# Reading a nanobody interface with a YacL family protein

The starting design is a 113-residue nanobody, modelled with its three binding loops (CDRs) and part of its framework against a YacL family protein from Pseudoalteromonas.

Target sequence: MEYQFIRDPIAGLKVRISDEQALIARWLNEELDKSEVAELVARCHMMTKGQPAWVRLGNEIRFTLNADEALFEAHALFQEGDDISQYADDALELDDHGLVAGCGFEDFVALLMAWQAFIAGK

Starting nanobody: DVQLVESGGGLVQPGGSLRLSCAASESGFRFSIMAWYRQGPGEQRELVAVISGSGLTQYADSVKGRFTISRDNAKNMVYLLMSNLRPEDTAVYYCNRFRREPWGQGTQVTVSS

Residues are numbered sequentially along each chain, not by an antibody convention. All structures here are predicted, and every binding outcome is computed from them rather than measured.

The binder's Ile33, Leu47, Val50 and Phe98 cover a hydrophobic patch that includes target Leu77, Phe78, Ile84, Tyr87 and Leu99. Beside it, binder residues 52 to 54 in CDR2 hydrogen-bond to target Glu73, while binder Phe31 rests on the target's strands. The binder's Arg30 and Arg100 form salt bridges with target Glu69 and Asp96, respectively.

## CDR2 and CDR3 around the hydrophobic patch

Problem: Does T57I give the target a stronger predicted partner than the starting design?

Solution: No, an equivalent one. Threonine and isoleucine both only graze target Phe78, so the added hydrophobicity probably has little to work on.

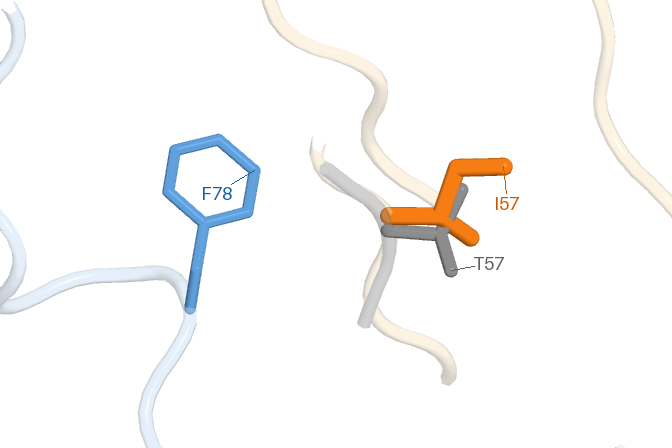
T57I beside target Phe78, with the old side chain in gray, the new one in orange and the target in blue. The close-ups each come from a single predicted structure, whose polar contacts are dashed; some don't hold up in repeat predictions, and the text doesn't count them.

Problem: Say whether S54Y/R99F raises predicted binding.

Solution: It doesn't; it lowers it. Binder Ser54 ordinarily hydrogen-bonds to target Arg62 and Glu73, and binder Arg99 to the target backbone at Tyr87, Asp89 and Leu94. The variant cannot be placed reliably. Aromatic rings may disrupt either polar site, but their effects cannot be separated.

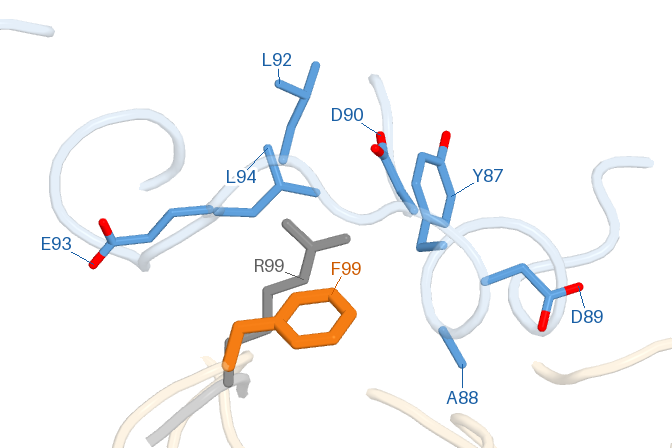
R99F with target Tyr87, Asp89, Leu94 and their neighbours.

Problem: Does L56T/F98G make the modelled binder stickier?

Solution: No, much less sticky. In the starting design, binder Leu56 lies against target Arg62 and Phe78, and binder Phe98 against target Leu77, Tyr87 and Leu99. No dependable pose emerges, plausibly because both substitutions remove nonpolar surface.

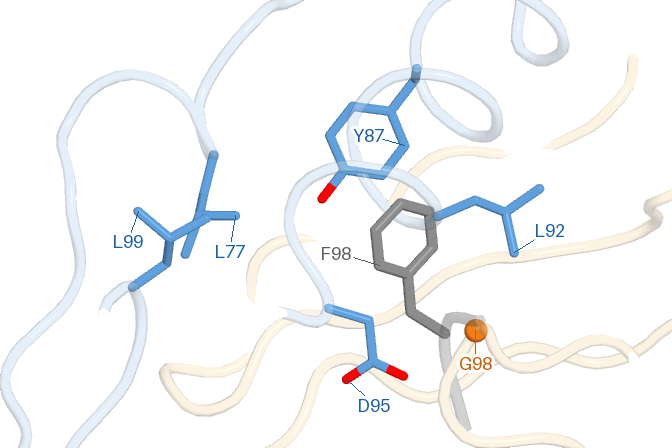
F98G with target residues including Leu77, Tyr87 and Leu99.

Problem: Does S54R/R100L bring about stronger computed binding than the best design so far?

Solution: No, predicted binding weakens greatly. Arginine at binder position 54 puts a long cation where serine bonds to target Arg62 and Glu73, and leucine cannot keep binder Arg100's salt bridge to target Asp96. Either could matter, since the new arrangement is uncertain.

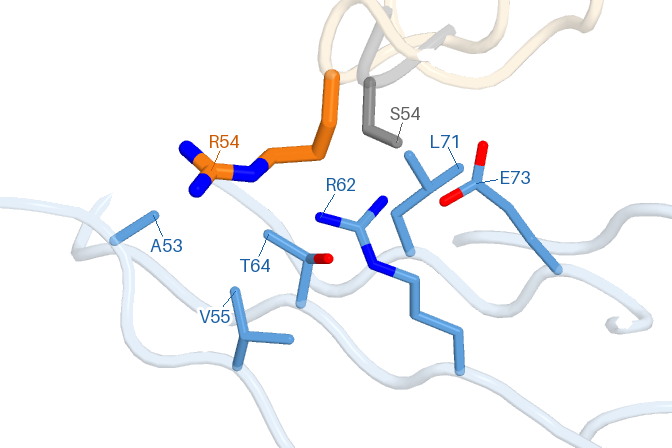
S54R near target Arg62, Thr64, Leu71 and Glu73.

Problem: Would dropping Y59W from the panel mean missing a better binder?

Solution: No, it is predicted to bind about the same. Binder Tyr59 shares a backbone hydrogen bond with target Ile84, whereas tryptophan only skims target Asp82, Asp83 and Ile84. Binder Arg99 gains packing against target Leu94, which may compensate.

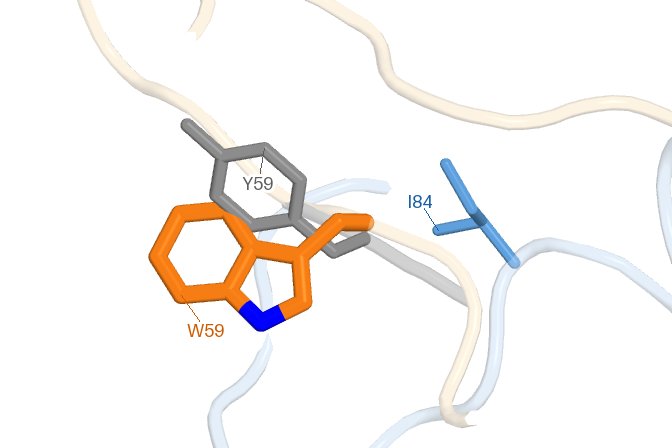
Y59W beside target Ile84.

## CDR1 and the flank of CDR2

Problem: Could you check whether I33V/Y59S gives the target a stronger partner?

Solution: The prediction is a weaker one. Binder Ile33 normally nestles among target Leu77, Phe78, Leu99 and Val100, and binder Tyr59 bonds to target Ile84 through its backbone. Valine may underfill the first site, but the variant has no trustworthy pose and the serine could also contribute.

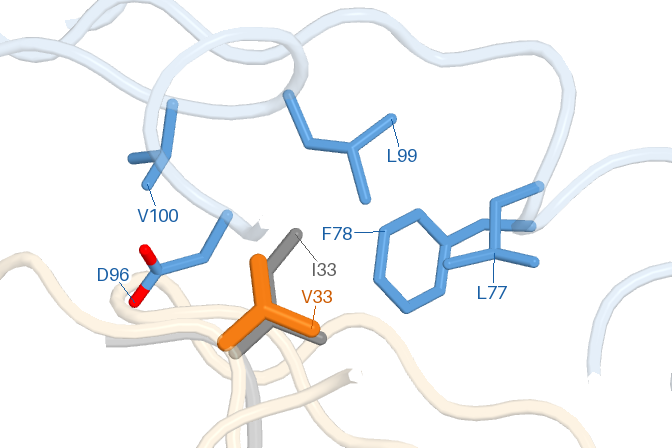
I33V among target Leu77, Phe78, Leu99 and Val100.

Problem: Say whether L56I/T57M raises computed binding.

Solution: It doesn't; it lowers it sharply, and the binder's placement becomes unclear. Isoleucine branches closer to the backbone than binder Leu56 and may fit poorly against target Arg62 and Phe78. Binder Thr57 has little contact to lose, although methionine there cannot be cleared of blame.

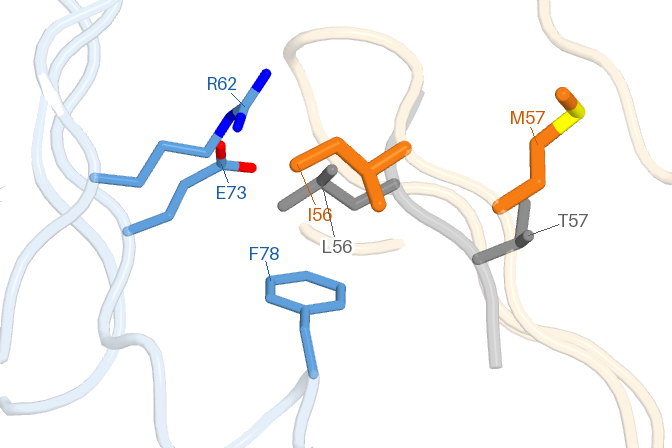
L56I/T57M with target Arg62, Glu73 and Phe78.

Problem: Does F31T/R99T make this binder stickier to the target?

Solution: No, it is modelled as about equally sticky. Binder Phe31 touches target Glu69, Leu71 and Gly102, of which threonine keeps only Leu71. Binder Thr99 trades arginine's bonds to the target backbone for packing on target Leu94. Elsewhere, binder Phe98 gains target Ala91 while binder Leu47 loses target Tyr87. Neither replaced side chain appears indispensable.

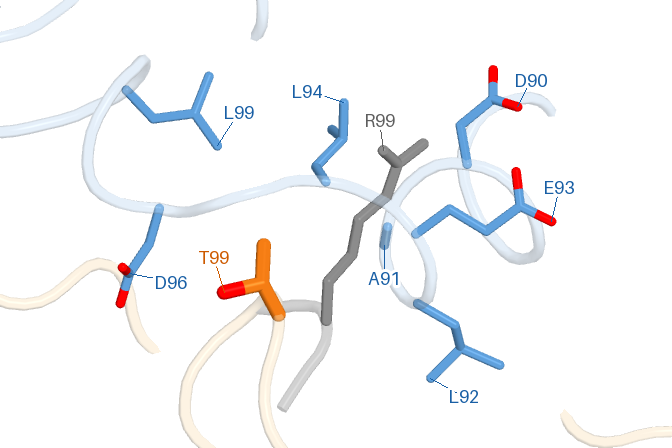
R99T near target Ala91, Leu94 and Asp96.

## Facing target Leu77 and Phe78

Problem: Does S52K bring about stronger binding than the best design so far?

Solution: No, predicted binding falls steeply. Binder Ser52 hydrogen-bonds to target Glu73 and sits against target Phe78. Lysine might seem a natural partner for glutamate, yet no convincing pose results, suggesting that the space is too tight for it.

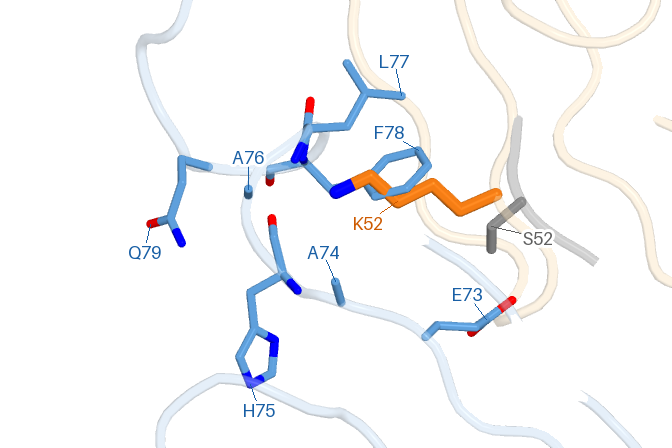
S52K laid onto the earlier design's pose, with target Glu73 through Gln79.

Problem: Would leaving out Q58Y mean missing a better binder?

Solution: No, leave it out; expected binding declines greatly. Binder Gln58 lies against target Phe78 and Ile84 while hydrogen-bonding to the backbone of target Gln79. Tyrosine's contacts are unresolved, but its rigid ring probably cannot do both jobs.

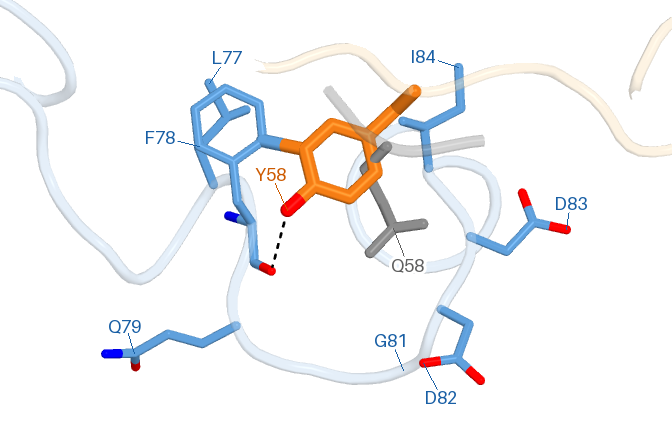
Q58Y near target Phe78, Gln79 and Ile84.

Problem: Does I33Y/S54Y give the target a stronger predicted partner?

Solution: No, a far weaker one, without a reliable pose. Tyrosine may crowd both the hydrophobic site around binder Ile33 and binder Ser54's bonds to target Arg62 and Glu73. Both variants containing S54Y fare poorly, though neither isolates it.

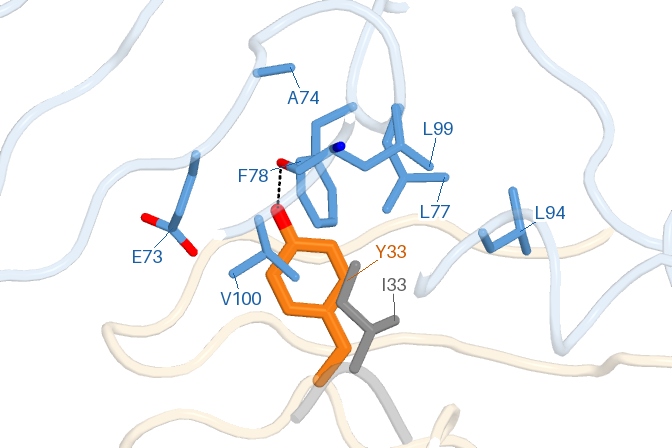
I33Y among target Leu77, Phe78, Leu99 and Val100.

Problem: Say whether F98K raises predicted binding.

Solution: It doesn't; it lowers it severely. The ring of binder Phe98 covers target Leu77, Tyr87 and Leu99. The lysine variant finds no settled position, plausibly because burying a charge on this nonpolar surface is costly.

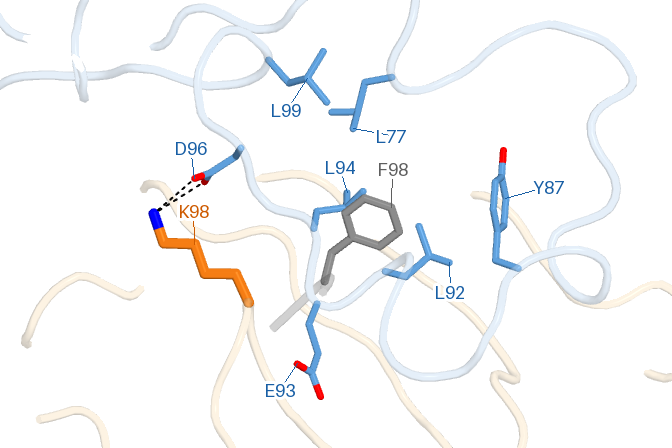
F98K facing target Leu77, Tyr87 and Leu99.

## The CDR2 turn and the target's strands

Problem: Does G53P make the modelled binder stickier?

Solution: Yes, much stickier, and this variant becomes the best design so far. Binder Gly53 offers a backbone hydrogen bond to target Glu73. Proline gives that up but packs against target Leu71 and Val100, and binder Phe31 gains contact with target Cys103. The ring probably fills a vacant hydrophobic spot and may also stiffen the turn.

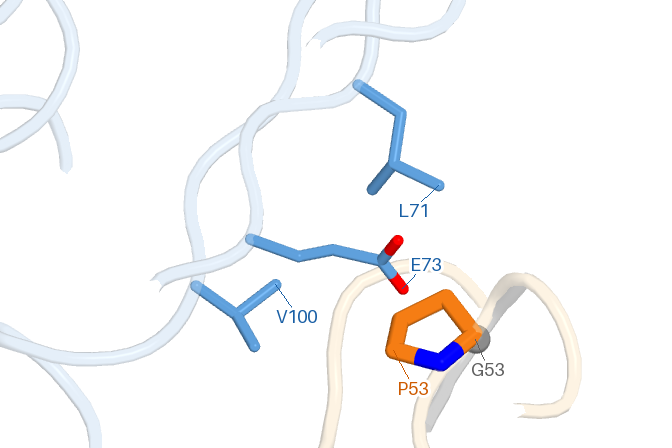
G53P with target Leu71, Glu73 and Val100.

Problem: Does adding I51V bring about stronger binding than G53P alone?

Solution: No, predicted binding is about level, so Ile51 stays in the binder. Either side chain makes only glancing contact with target Phe78, so trimming a carbon seems to change little.

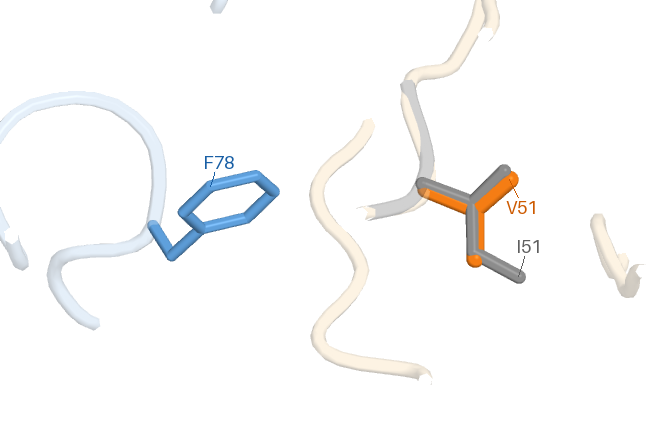
I51V beside target Phe78.

Problem: Would skipping S52G/T57F mean missing a better binder?

Solution: Yes, keep it; it is predicted to bind better, and both substitutions join G53P in the best design so far. Glycine loses binder Ser52's hydrogen bond to target Glu73 and most of its contact with target Phe78, which binder Phe57 merely brushes, as threonine does. Elsewhere, binder Arg30 gains a bond to the backbone of target Asp68, binder Leu56 meets target Glu73, and binder Arg99 loses its bond to target Leu94. The loop may settle differently, but the local contacts do not explain the gain, and neither substitution can claim it alone.

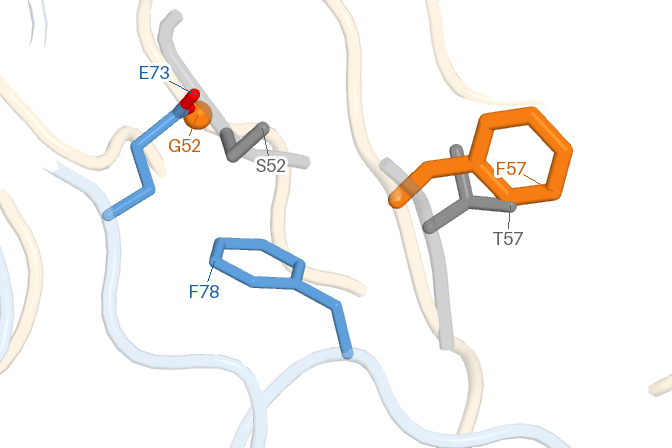
S52G/T57F with target Glu73 and Phe78.

Problem: Could you check whether F31R/Q58E gives the target a stronger partner than the best design so far?

Solution: It gives a weaker predicted partner. Binder Arg31 forms a salt bridge with target Glu69 and bonds to the backbone of target Gly102, but loses phenylalanine's packing on target Leu71. Binder Glu58 keeps target Ile84 while losing glutamine's hold on target Phe78 and Gln79. Binder Arg30 also releases target Asp68. These losses apparently outweigh the gains, including new contacts from binder Lys64 and Arg99.

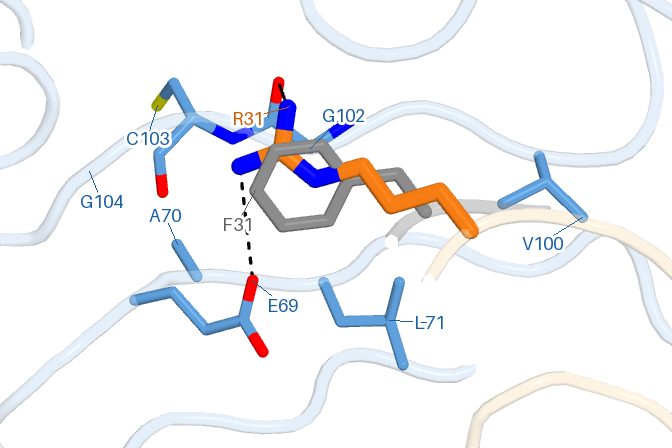
F31R near target Glu69, Leu71, Val100 and Gly102.

Problem: Say whether F31R by itself raises computed binding.

Solution: It doesn't; it lowers it greatly. Binder Arg31 again pairs with target Glu69 and leaves target Leu71, and binder Arg30 again loses target Asp68. Binder Lys64 loses its bond to target Asp82, while binder Arg99 gains target Asp89 and Ala91. The salt bridge seems not to repay the disruption. Q58E appears to soften the damage in the paired variant, for reasons the contacts leave unclear.

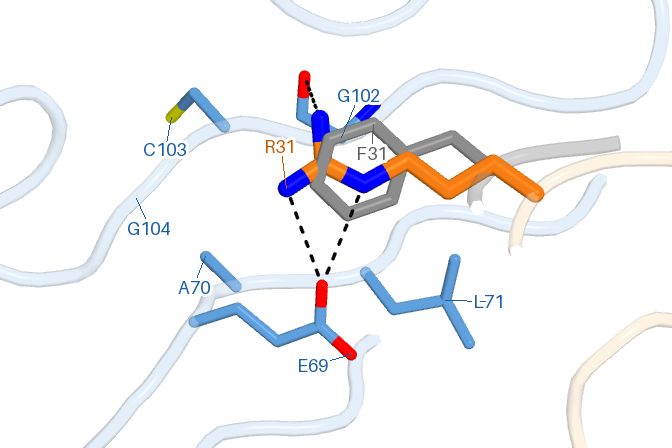
F31R with target Glu69, Leu71, Gly102 and Cys103.

Problem: Does P53R make this binder stickier to the target?

Solution: No, it is predicted to be about equally sticky, so proline stays. Binder Arg53 keeps contact with target Leu71 and loses target Val100, but adds a salt bridge to target Glu69 and restores the backbone bond to target Glu73. Together with extra contacts from binder Phe31 and Arg99, these may balance the lost packing.

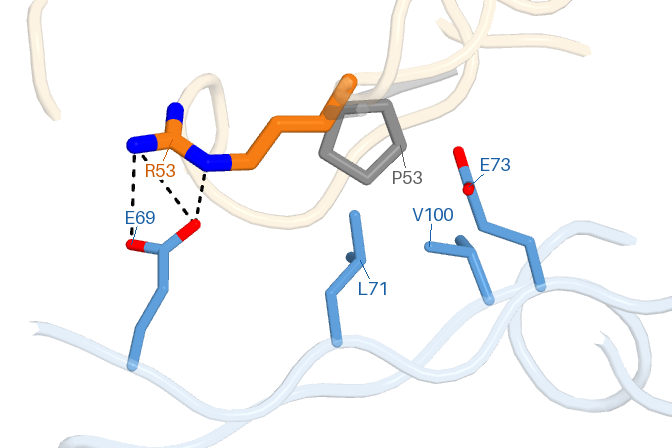
P53R with target Glu69, Leu71, Glu73 and Val100.

## The whole interface

The best design overall carries S52G/G53P/T57F. It is predicted to bind far better than the start, with a confidently modelled interface.

Final nanobody: DVQLVESGGGLVQPGGSLRLSCAASESGFRFSIMAWYRQGPGEQRELVAVIGPSGLFQYADSVKGRFTISRDNAKNMVYLLMSNLRPEDTAVYYCNRFRREPWGQGTQVTVSS

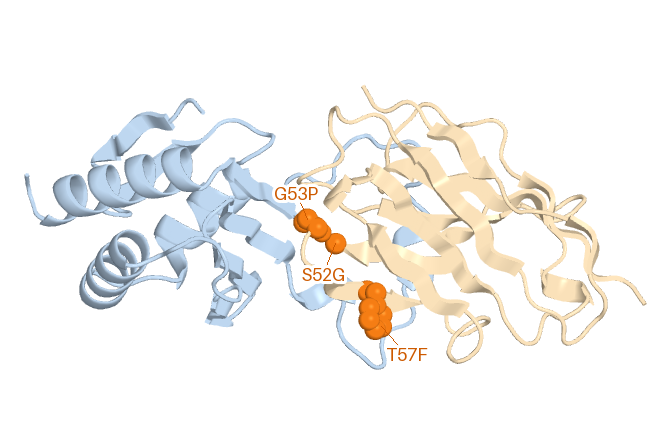
The final complex, with the target in pale blue, the binder in pale orange and the side chains changed by S52G/G53P/T57F as orange spheres.

The predictions favor a nonpolar cover for target Leu77, Phe78, Ile84, Tyr87 and Leu99, supplied by binder Ile33, Leu47, Val50, Leu56 and Phe98. Around it, binder Ser54 bonds to target Arg62 and Glu73, and binder Gln58 to the target backbone. Binder Arg30 pairs with target Glu69, and binder Arg97 and Arg100 with target Asp96.

The clearest predicted gain comes from giving binder position 53 a side chain that reaches target Leu71, with proline and arginine performing similarly. Binder position 52 does best small, and position 31 suits phenylalanine, though threonine is tolerated alongside R99T. Binder positions 51, 57, 59 and 99 each accept at least one alternative.

On the binder, the predictions argue against lysine at 52 or 98, tyrosine at 58 and arginine at 31. Substitutions at 33, 54, 56 and 100 also warrant caution, though that evidence comes only from pairs. Despite the target's many acidic residues, the predictions favor a close fit over added positive charge.